Side-chain swaps in a nanobody against RimM

The target was the 16S rRNA processing protein RimM from Anaerococcus: MENKLVELLDKESSFAYGFLLYEDYEKILINNLDDQGRFDGYTLISKDLVQINEKSDFLKKLKIYNEYWKSISIGKSDSEVFKNEPDFYNIIKYAKDNRKIINIGKNLDYYELICGYVKEIGDNFAIIDAVDQNSGEIYDEFEIDIKKIKYIEVESIDNILLDFVNKQ

The starting nanobody, numbered sequentially along its chain, was: QVQLQESGGGLVQAGGSLRLSCAASGTLEDLLAIGWYRQAPGKERELVAGITNEDETKYADSVKSRFTISRDNAKNTVYLQMNSLKPEDTAVYYCAAFKGRYRFTQYWGQGTQVTVSS

Co-folded model of the target and the binder:
Amino acid sequence: MENKLVELLDKESSFAYGFLLYEDYEKILINNLDDQGRFDGYTLISKDLVQINEKSDFLKKLKIYNEYWKSISIGKSDSEVFKNEPDFYNIIKYAKDNRKIINIGKNLDYYELICGYVKEIGDNFAIIDAVDQNSGEIYDEFEIDIKKIKYIEVESIDNILLDFVNKQ
Amino acid sequence: QVQLQESGGGLVQAGGSLRLSCAASGTLEDLLAIGWYRQAPGKERELVAGITNEDETKYADSVKSRFTISRDNAKNTVYLQMNSLKPEDTAVYYCAAFKGRYRFTQYWGQGTQVTVSS
């Protein structure tokens, strides 16, 4: 596997890091790593929201950590989730069809980000059942204009665990 | 985990003032930000004001110049001072905390009712 490891910066602050899976002129898809180098889901993000950093001592260390986890078969990357070119609609539909919790937003303003289940998806909109990450309970319902979405995250360890608890 | 407790809601006449408090169980310095949101019946919950751990503030356009958010780290409390209240400000007000280095986790309080009478 020869995917390069990148760090995504929001105004000089580290927002996310992981292996670059796809890039075009508008957007980038990464296979996230957590800060211990384990695979931690996927982020599709508009390139106008972040700066891409490809070199740092942190990324070098993170790659070595990831190699360790792979050597003992902890975690995996599954690009079959995005068998067509990744776009926001397809990831939202994937999350609805598989009942996955997502983080989604039109920017990286955490006041405006939504964490939740996809209740409904149409051609240009989605309805999100927003969840409280303390309790896992649905507290509200949001309608999203898909054309305005610039960030989505799916299959994070935290959201997988939150969903697992919810289904007990 | 972060526990949040709102207080200070109530009934007030239009043009009046209220001060809401959001007390956090942890240290405010460990949180990225705290926001005040409100939800009127039949409407989506919406951001009213937010404050970061670097004291950067943000306000909804509908409340600019009338509301002020502030924090007291010694008391682990964030305040929302609401002046010149209008009936349209009637809602349940919730505080939310945001924690996380690179991907945010959000935690909600239970809410406090604000009712502004004509």

All structures and outcomes described here were computed predictions, and none was verified by measurement.

When I51D, F104L and Y107N were introduced into the starting nanobody, the first parent sequence, predicted binding declined sharply. The backbone of I51 had hydrogen-bonded to target Y111, F104 had rested on target Y110 and L113, and Y107 on target N134. No reliable complex emerged to show which swap mattered.

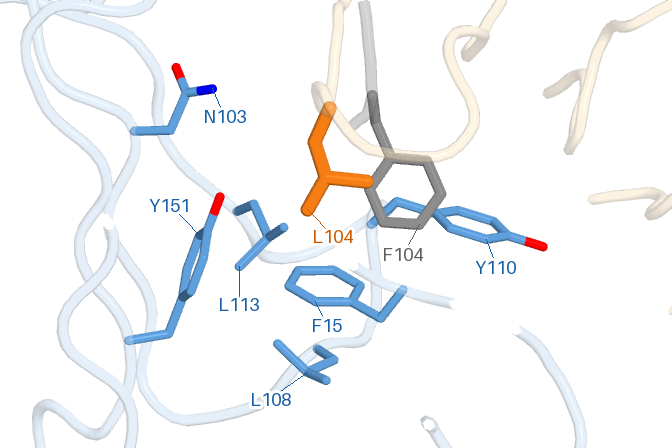
F104L near target F15, Y110 and L113, with the old side chain gray, the new one orange and target residues blue. Here and below, any dashes link polar atoms that lie close in one sampled model; the text follows the consensus of the predictions, so the two can differ.

Swapped into the parent sequence, T52V, R101Y and Y102R severely impaired modelled binding. T52 and R101 had only grazed the target, whereas Y102 had lain against target F15 and Y17. Putting a charge beside those rings may have been costly, but the nanobody could not be placed with confidence.

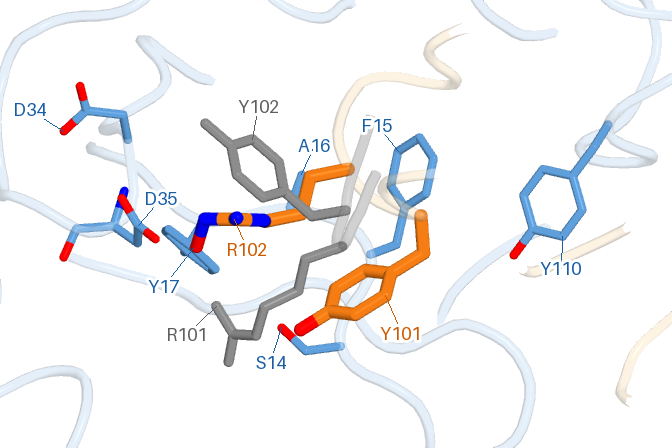
Y102R and R101Y near target S14, F15 and Y17.

By the model's reckoning, the Q106R design was a stronger binder than the parent sequence. In CDR3, glutamine had engaged only target Q133. Arginine kept a backbone hydrogen bond there, while its longer side chain, rich in hydrogen-bond donors, reached target Y139 and the backbone of target Y111 and L113. The swap was carried forward.

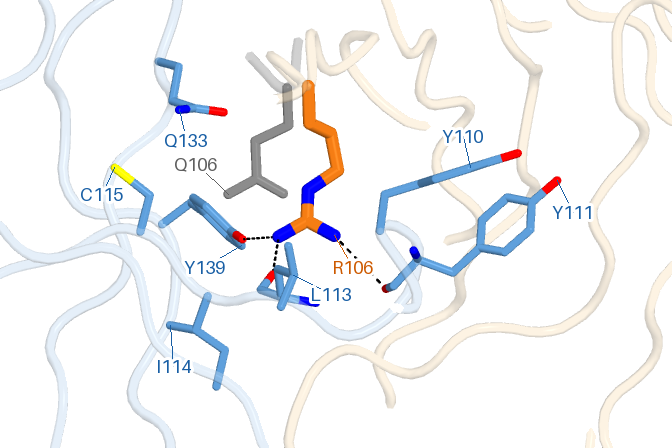
Q106R among target Y111, L113, Q133 and Y139.

The design with F98V, R103G and R106V looked like a far worse binder in the model. It removed a ring lying on target Y110 and Y111, salt bridges to target D40 and E153, and the new side-chain hydrogen bonds of R106. Such short replacements probably left CDR3 little to hold on with, and no dependable complex was found.

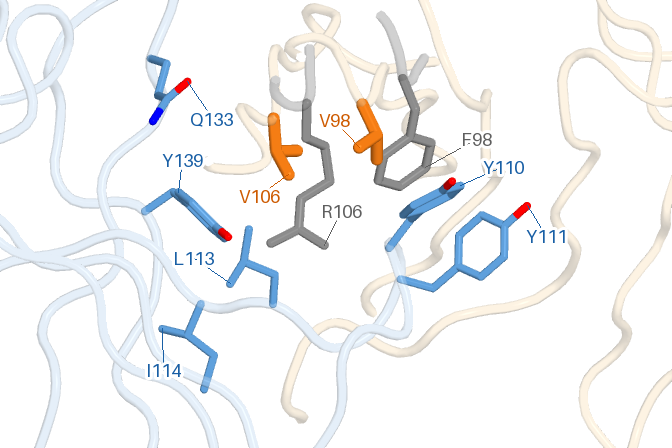
R106V and F98V near target Y110, Y111 and Y139.

For G35A, G50Y and T105G, the prediction was much weaker binding. Both glycines had sat at the edge of target Y111, and T105 had touched target Q133. Added bulk may have crowded that tyrosine, although the binding arrangement was too uncertain to tell.

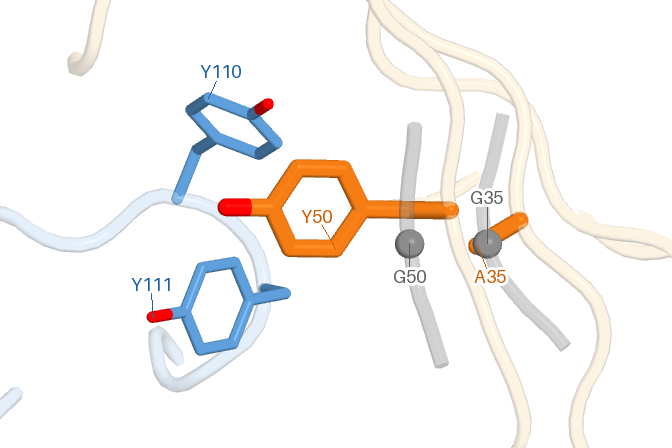
G50Y and G35A beside target Y110 and Y111.

When I51S, F98Y and Y102K entered the parent sequence, computed binding fell steeply. All three positions kept their partners, so their own contacts did not explain the fall. Elsewhere, nanobody K58 stopped leaning on target Y111, and nanobody R106 and E44 lost hydrogen bonds to the target backbone.

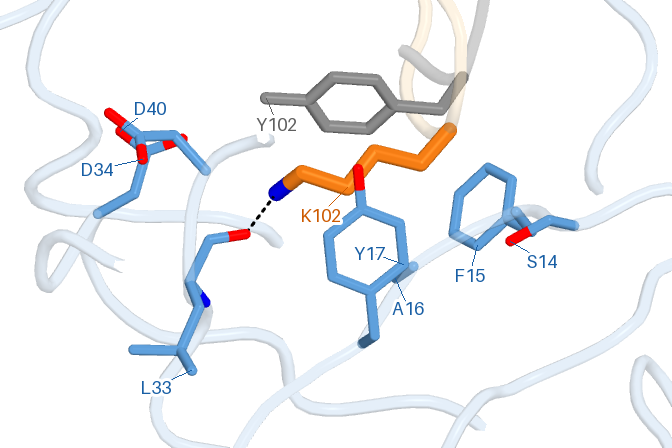
Y102K near target F15, Y17 and D34.

Swapped in together, Y102V, F104P and T105K greatly boosted predicted binding. Valine fitted against target S14, F15 and Y17, where the parent's tyrosine had met only F15. Proline retained the contact with target Y110, and lysine added a salt bridge to target D158. Nanobody R103 also gained hydrogen bonds to the backbone of target F15 and L33, suggesting a better-seated loop, perhaps stiffened by proline. All three swaps were kept, their individual shares unknown.

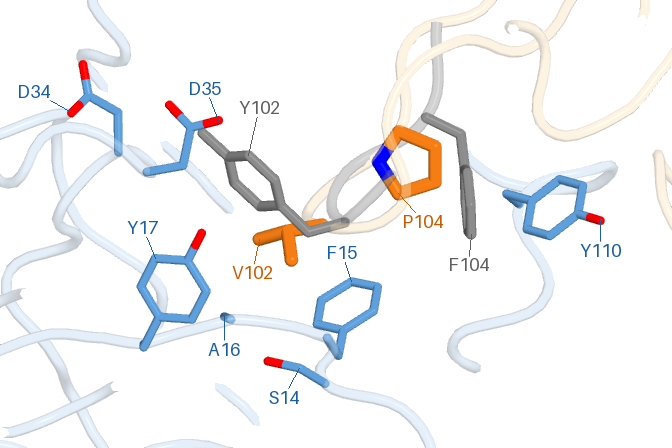
Y102V and F104P near target S14, F15, Y17 and Y110.

The model judged the design with G35D, K58T and F98I a much weaker binder than its new parent sequence. Aspartate gained a hydrogen bond to target Y111, but nanobody L32 and A33 lost their hold on the target's Y110 and Y111 pair, as though displaced. Threonine gave up the salt bridge to target D109, and neither it nor isoleucine stayed against target Y111.

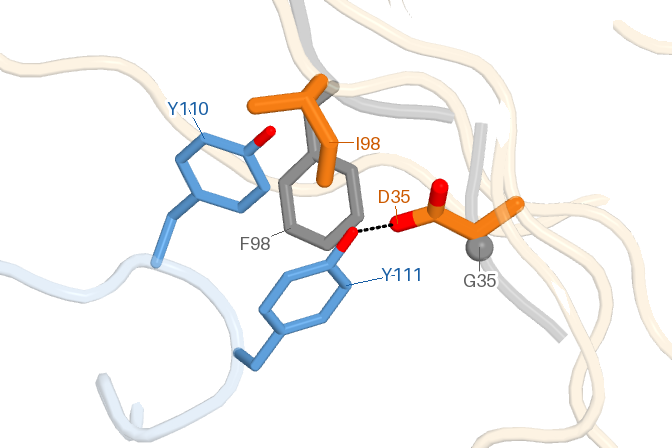
F98I and G35D beside target Y110 and Y111.

The design with I51P, R106H and Y107F looked like a worse binder in the prediction. Positions 51 and 107 kept their contacts. Histidine, however, engaged only target Q133, forfeiting arginine's bonds to target Y111, L113 and Y139, so its shorter reach was a plausible cause.

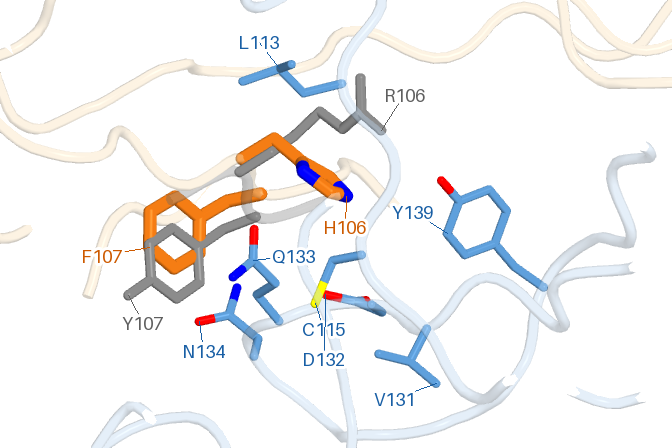
R106H and Y107F near target Q133, N134 and Y139.

For E29S, K58R and F98I, the computed verdict was better binding. In CDR2, arginine paired with both target D109 and E112, where the parent's lysine had reached only D109, as might suit its broader charged group. Isoleucine this time touched both target Y110 and Y111, and position 29 had no lasting contact before or after. No single swap could be credited, and all were carried forward.

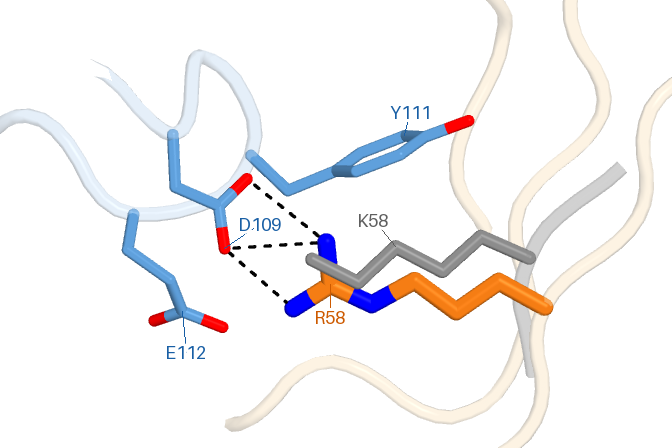
K58R beside target D109, Y111 and E112.

When I51L, R101H and R106H were introduced into this parent sequence, predicted binding declined. Contacts at positions 51 and 101 were unchanged. Histidine 106 found the backbone of target Y110 but again missed target Y111, L113 and Y139, strengthening the case for arginine.

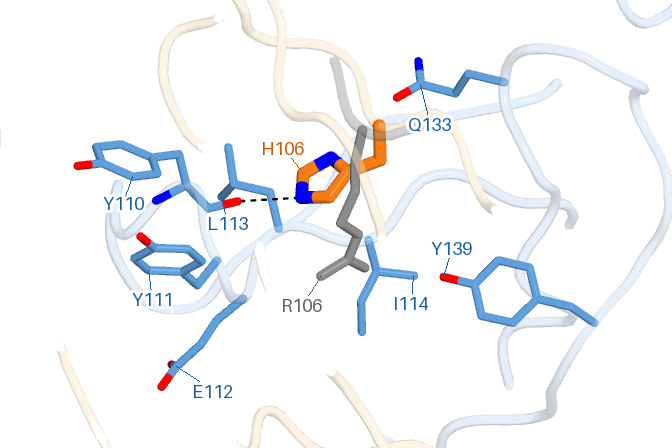
R106H among target Y110, Y111, L113 and Y139.

Swapped into the parent sequence, K105N, R106K and Y107D impaired modelled binding. Lysine 106 preserved the charge and the bond to target L113 but lost those to target Y111 and Y139, suggesting that charge alone was insufficient. Asparagine gained a hydrogen bond to target N103, while aspartate lost the tyrosine's contact with target Q133.

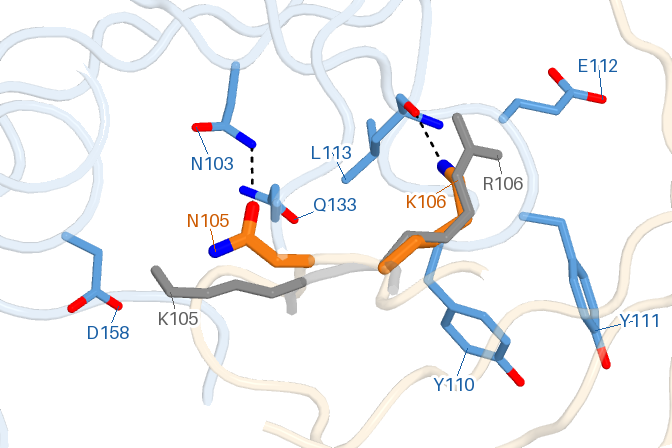
R106K and K105N near target N103, L113 and Q133.

By the model's reckoning, the R58I design was about as good a binder as the parent sequence. Isoleucine still lay against target Y111 but could form no salt bridges to target D109 and E112. Covering the ring therefore seemed more important here than pairing charges. The parent sequence was retained.

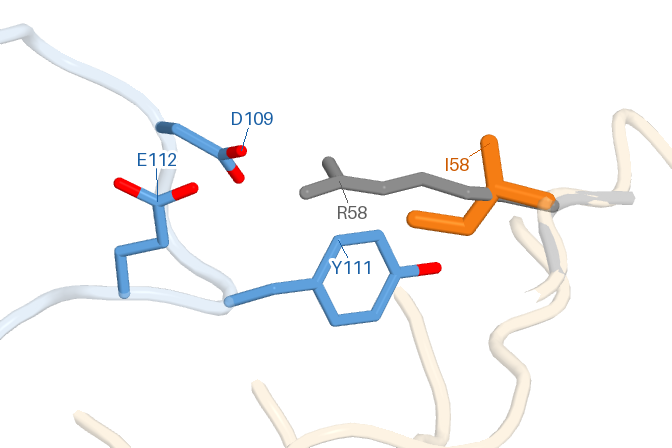
R58I beside target D109, Y111 and E112.

The L32Y design looked like neither a better nor a worse binder in the model. Either side chain at this CDR1 position rested on target Y110, so the ring apparently offered little beyond leucine. A new salt bridge from nanobody R101 to target D10 brought no net gain, and the swap was not kept.

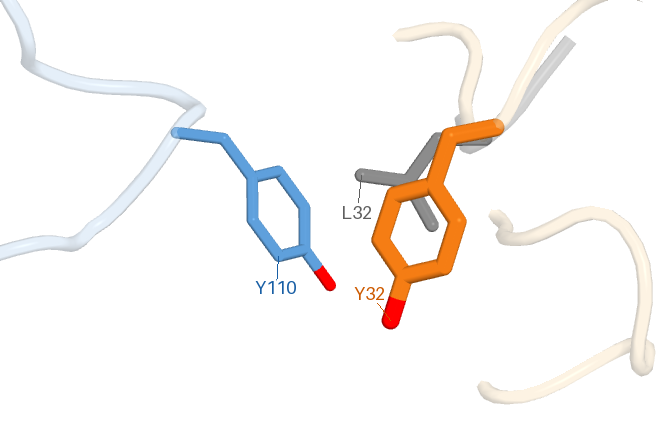
L32Y beside target Y110.

For I34Y, V102M and K105H, the prediction was far weaker binding. Position 34 remained marginal, methionine kept valine's partners, and histidine added a hydrogen bond to target D158, none of which explained the drop. However, nanobody R103 and W108 lost hydrogen bonds to target L33 and D132, respectively, and nanobody P104 left target F15, hinting that CDR3 had shifted.

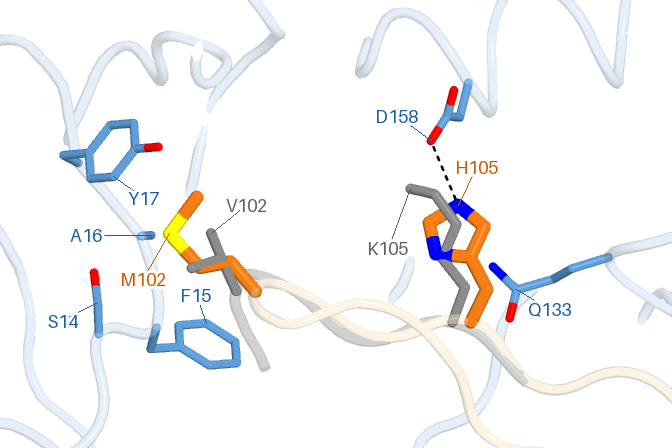
V102M and K105H near target F15, Y17, Q133 and D158.

When R58K, K105T and R106Q restored the starting residues at those positions, computed binding declined. Positions 58 and 105 kept their contacts. Glutamine bonded to target Y110 and Q133 but lacked arginine's links to target Y111, L113 and Y139, making it the likeliest cause, in line with the earlier single swap.

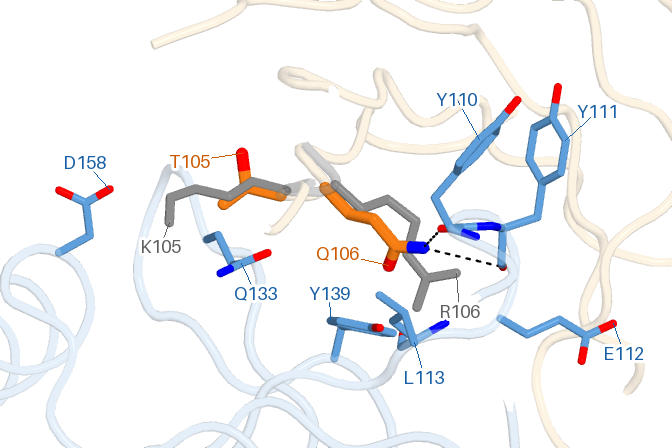
R106Q and K105T near target Y110, Q133 and Y139.

Swapped into the parent sequence, I34V, T52S and R58K left predicted binding essentially unaltered. Positions 34 and 52 still only brushed the target, and lysine matched arginine's contacts with target D109, Y111 and E112. These conservative swaps were not carried forward.

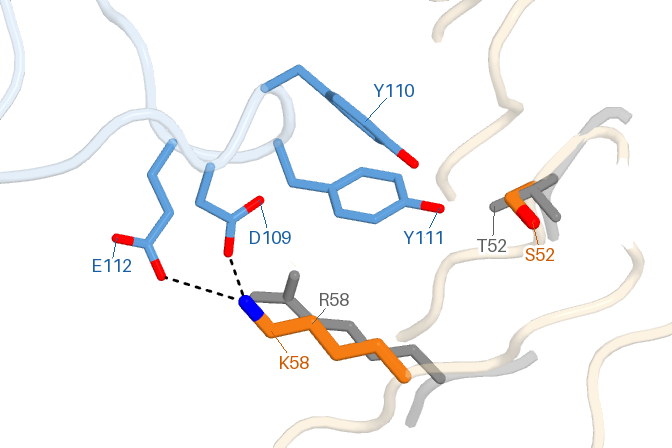
R58K and T52S near target D109, Y110, Y111 and E112.

The best design overall combined E29S, K58R, F98I, Y102V, F104P, T105K and Q106R. It had a confidently modelled interface and was predicted to bind far better than the starting nanobody.

Its sequence was: QVQLQESGGGLVQAGGSLRLSCAASGTLSDLLAIGWYRQAPGKERELVAGITNEDETRYADSVKSRFTISRDNAKNTVYLQMNSLKPEDTAVYYCAAIKGRVRPKRYWGQGTQVTVSS

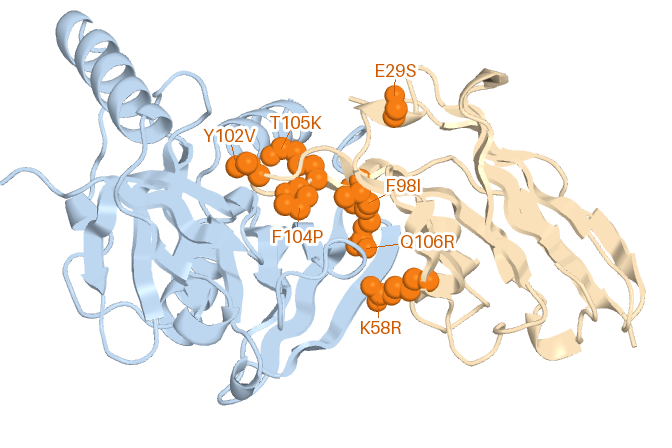
The whole final complex, with the target pale blue, the nanobody pale orange and side chains that differ from the start as orange spheres.

The predictions favored a binder that surrounded target Y110 and Y111 with nonpolar surface, supplied by nanobody L32, A33, L47, I98 and P104. Nanobody position 58 accepted arginine, lysine or isoleucine, each able to lie against target Y111, and its salt bridges appeared dispensable. Framework residues Q39, E44, R45 and W108, never varied, met the target between Y139 and F142.

The clearest preference was for arginine at nanobody position 106, bridging the target backbone and target Y139. Elsewhere in CDR3, the predictions favored compact V102 against target F15 and Y17, together with P104 and K105, although the lysine's salt bridge did not persist in the best design. They also favored keeping nanobody R103 paired with target D40 and E153. The swaps to avoid, judged mostly from combinations, were replacements for arginine at 106, charged or longer side chains at 102, loss of the side chain at 103, and added bulk at glycines 35 and 50 beside target Y111.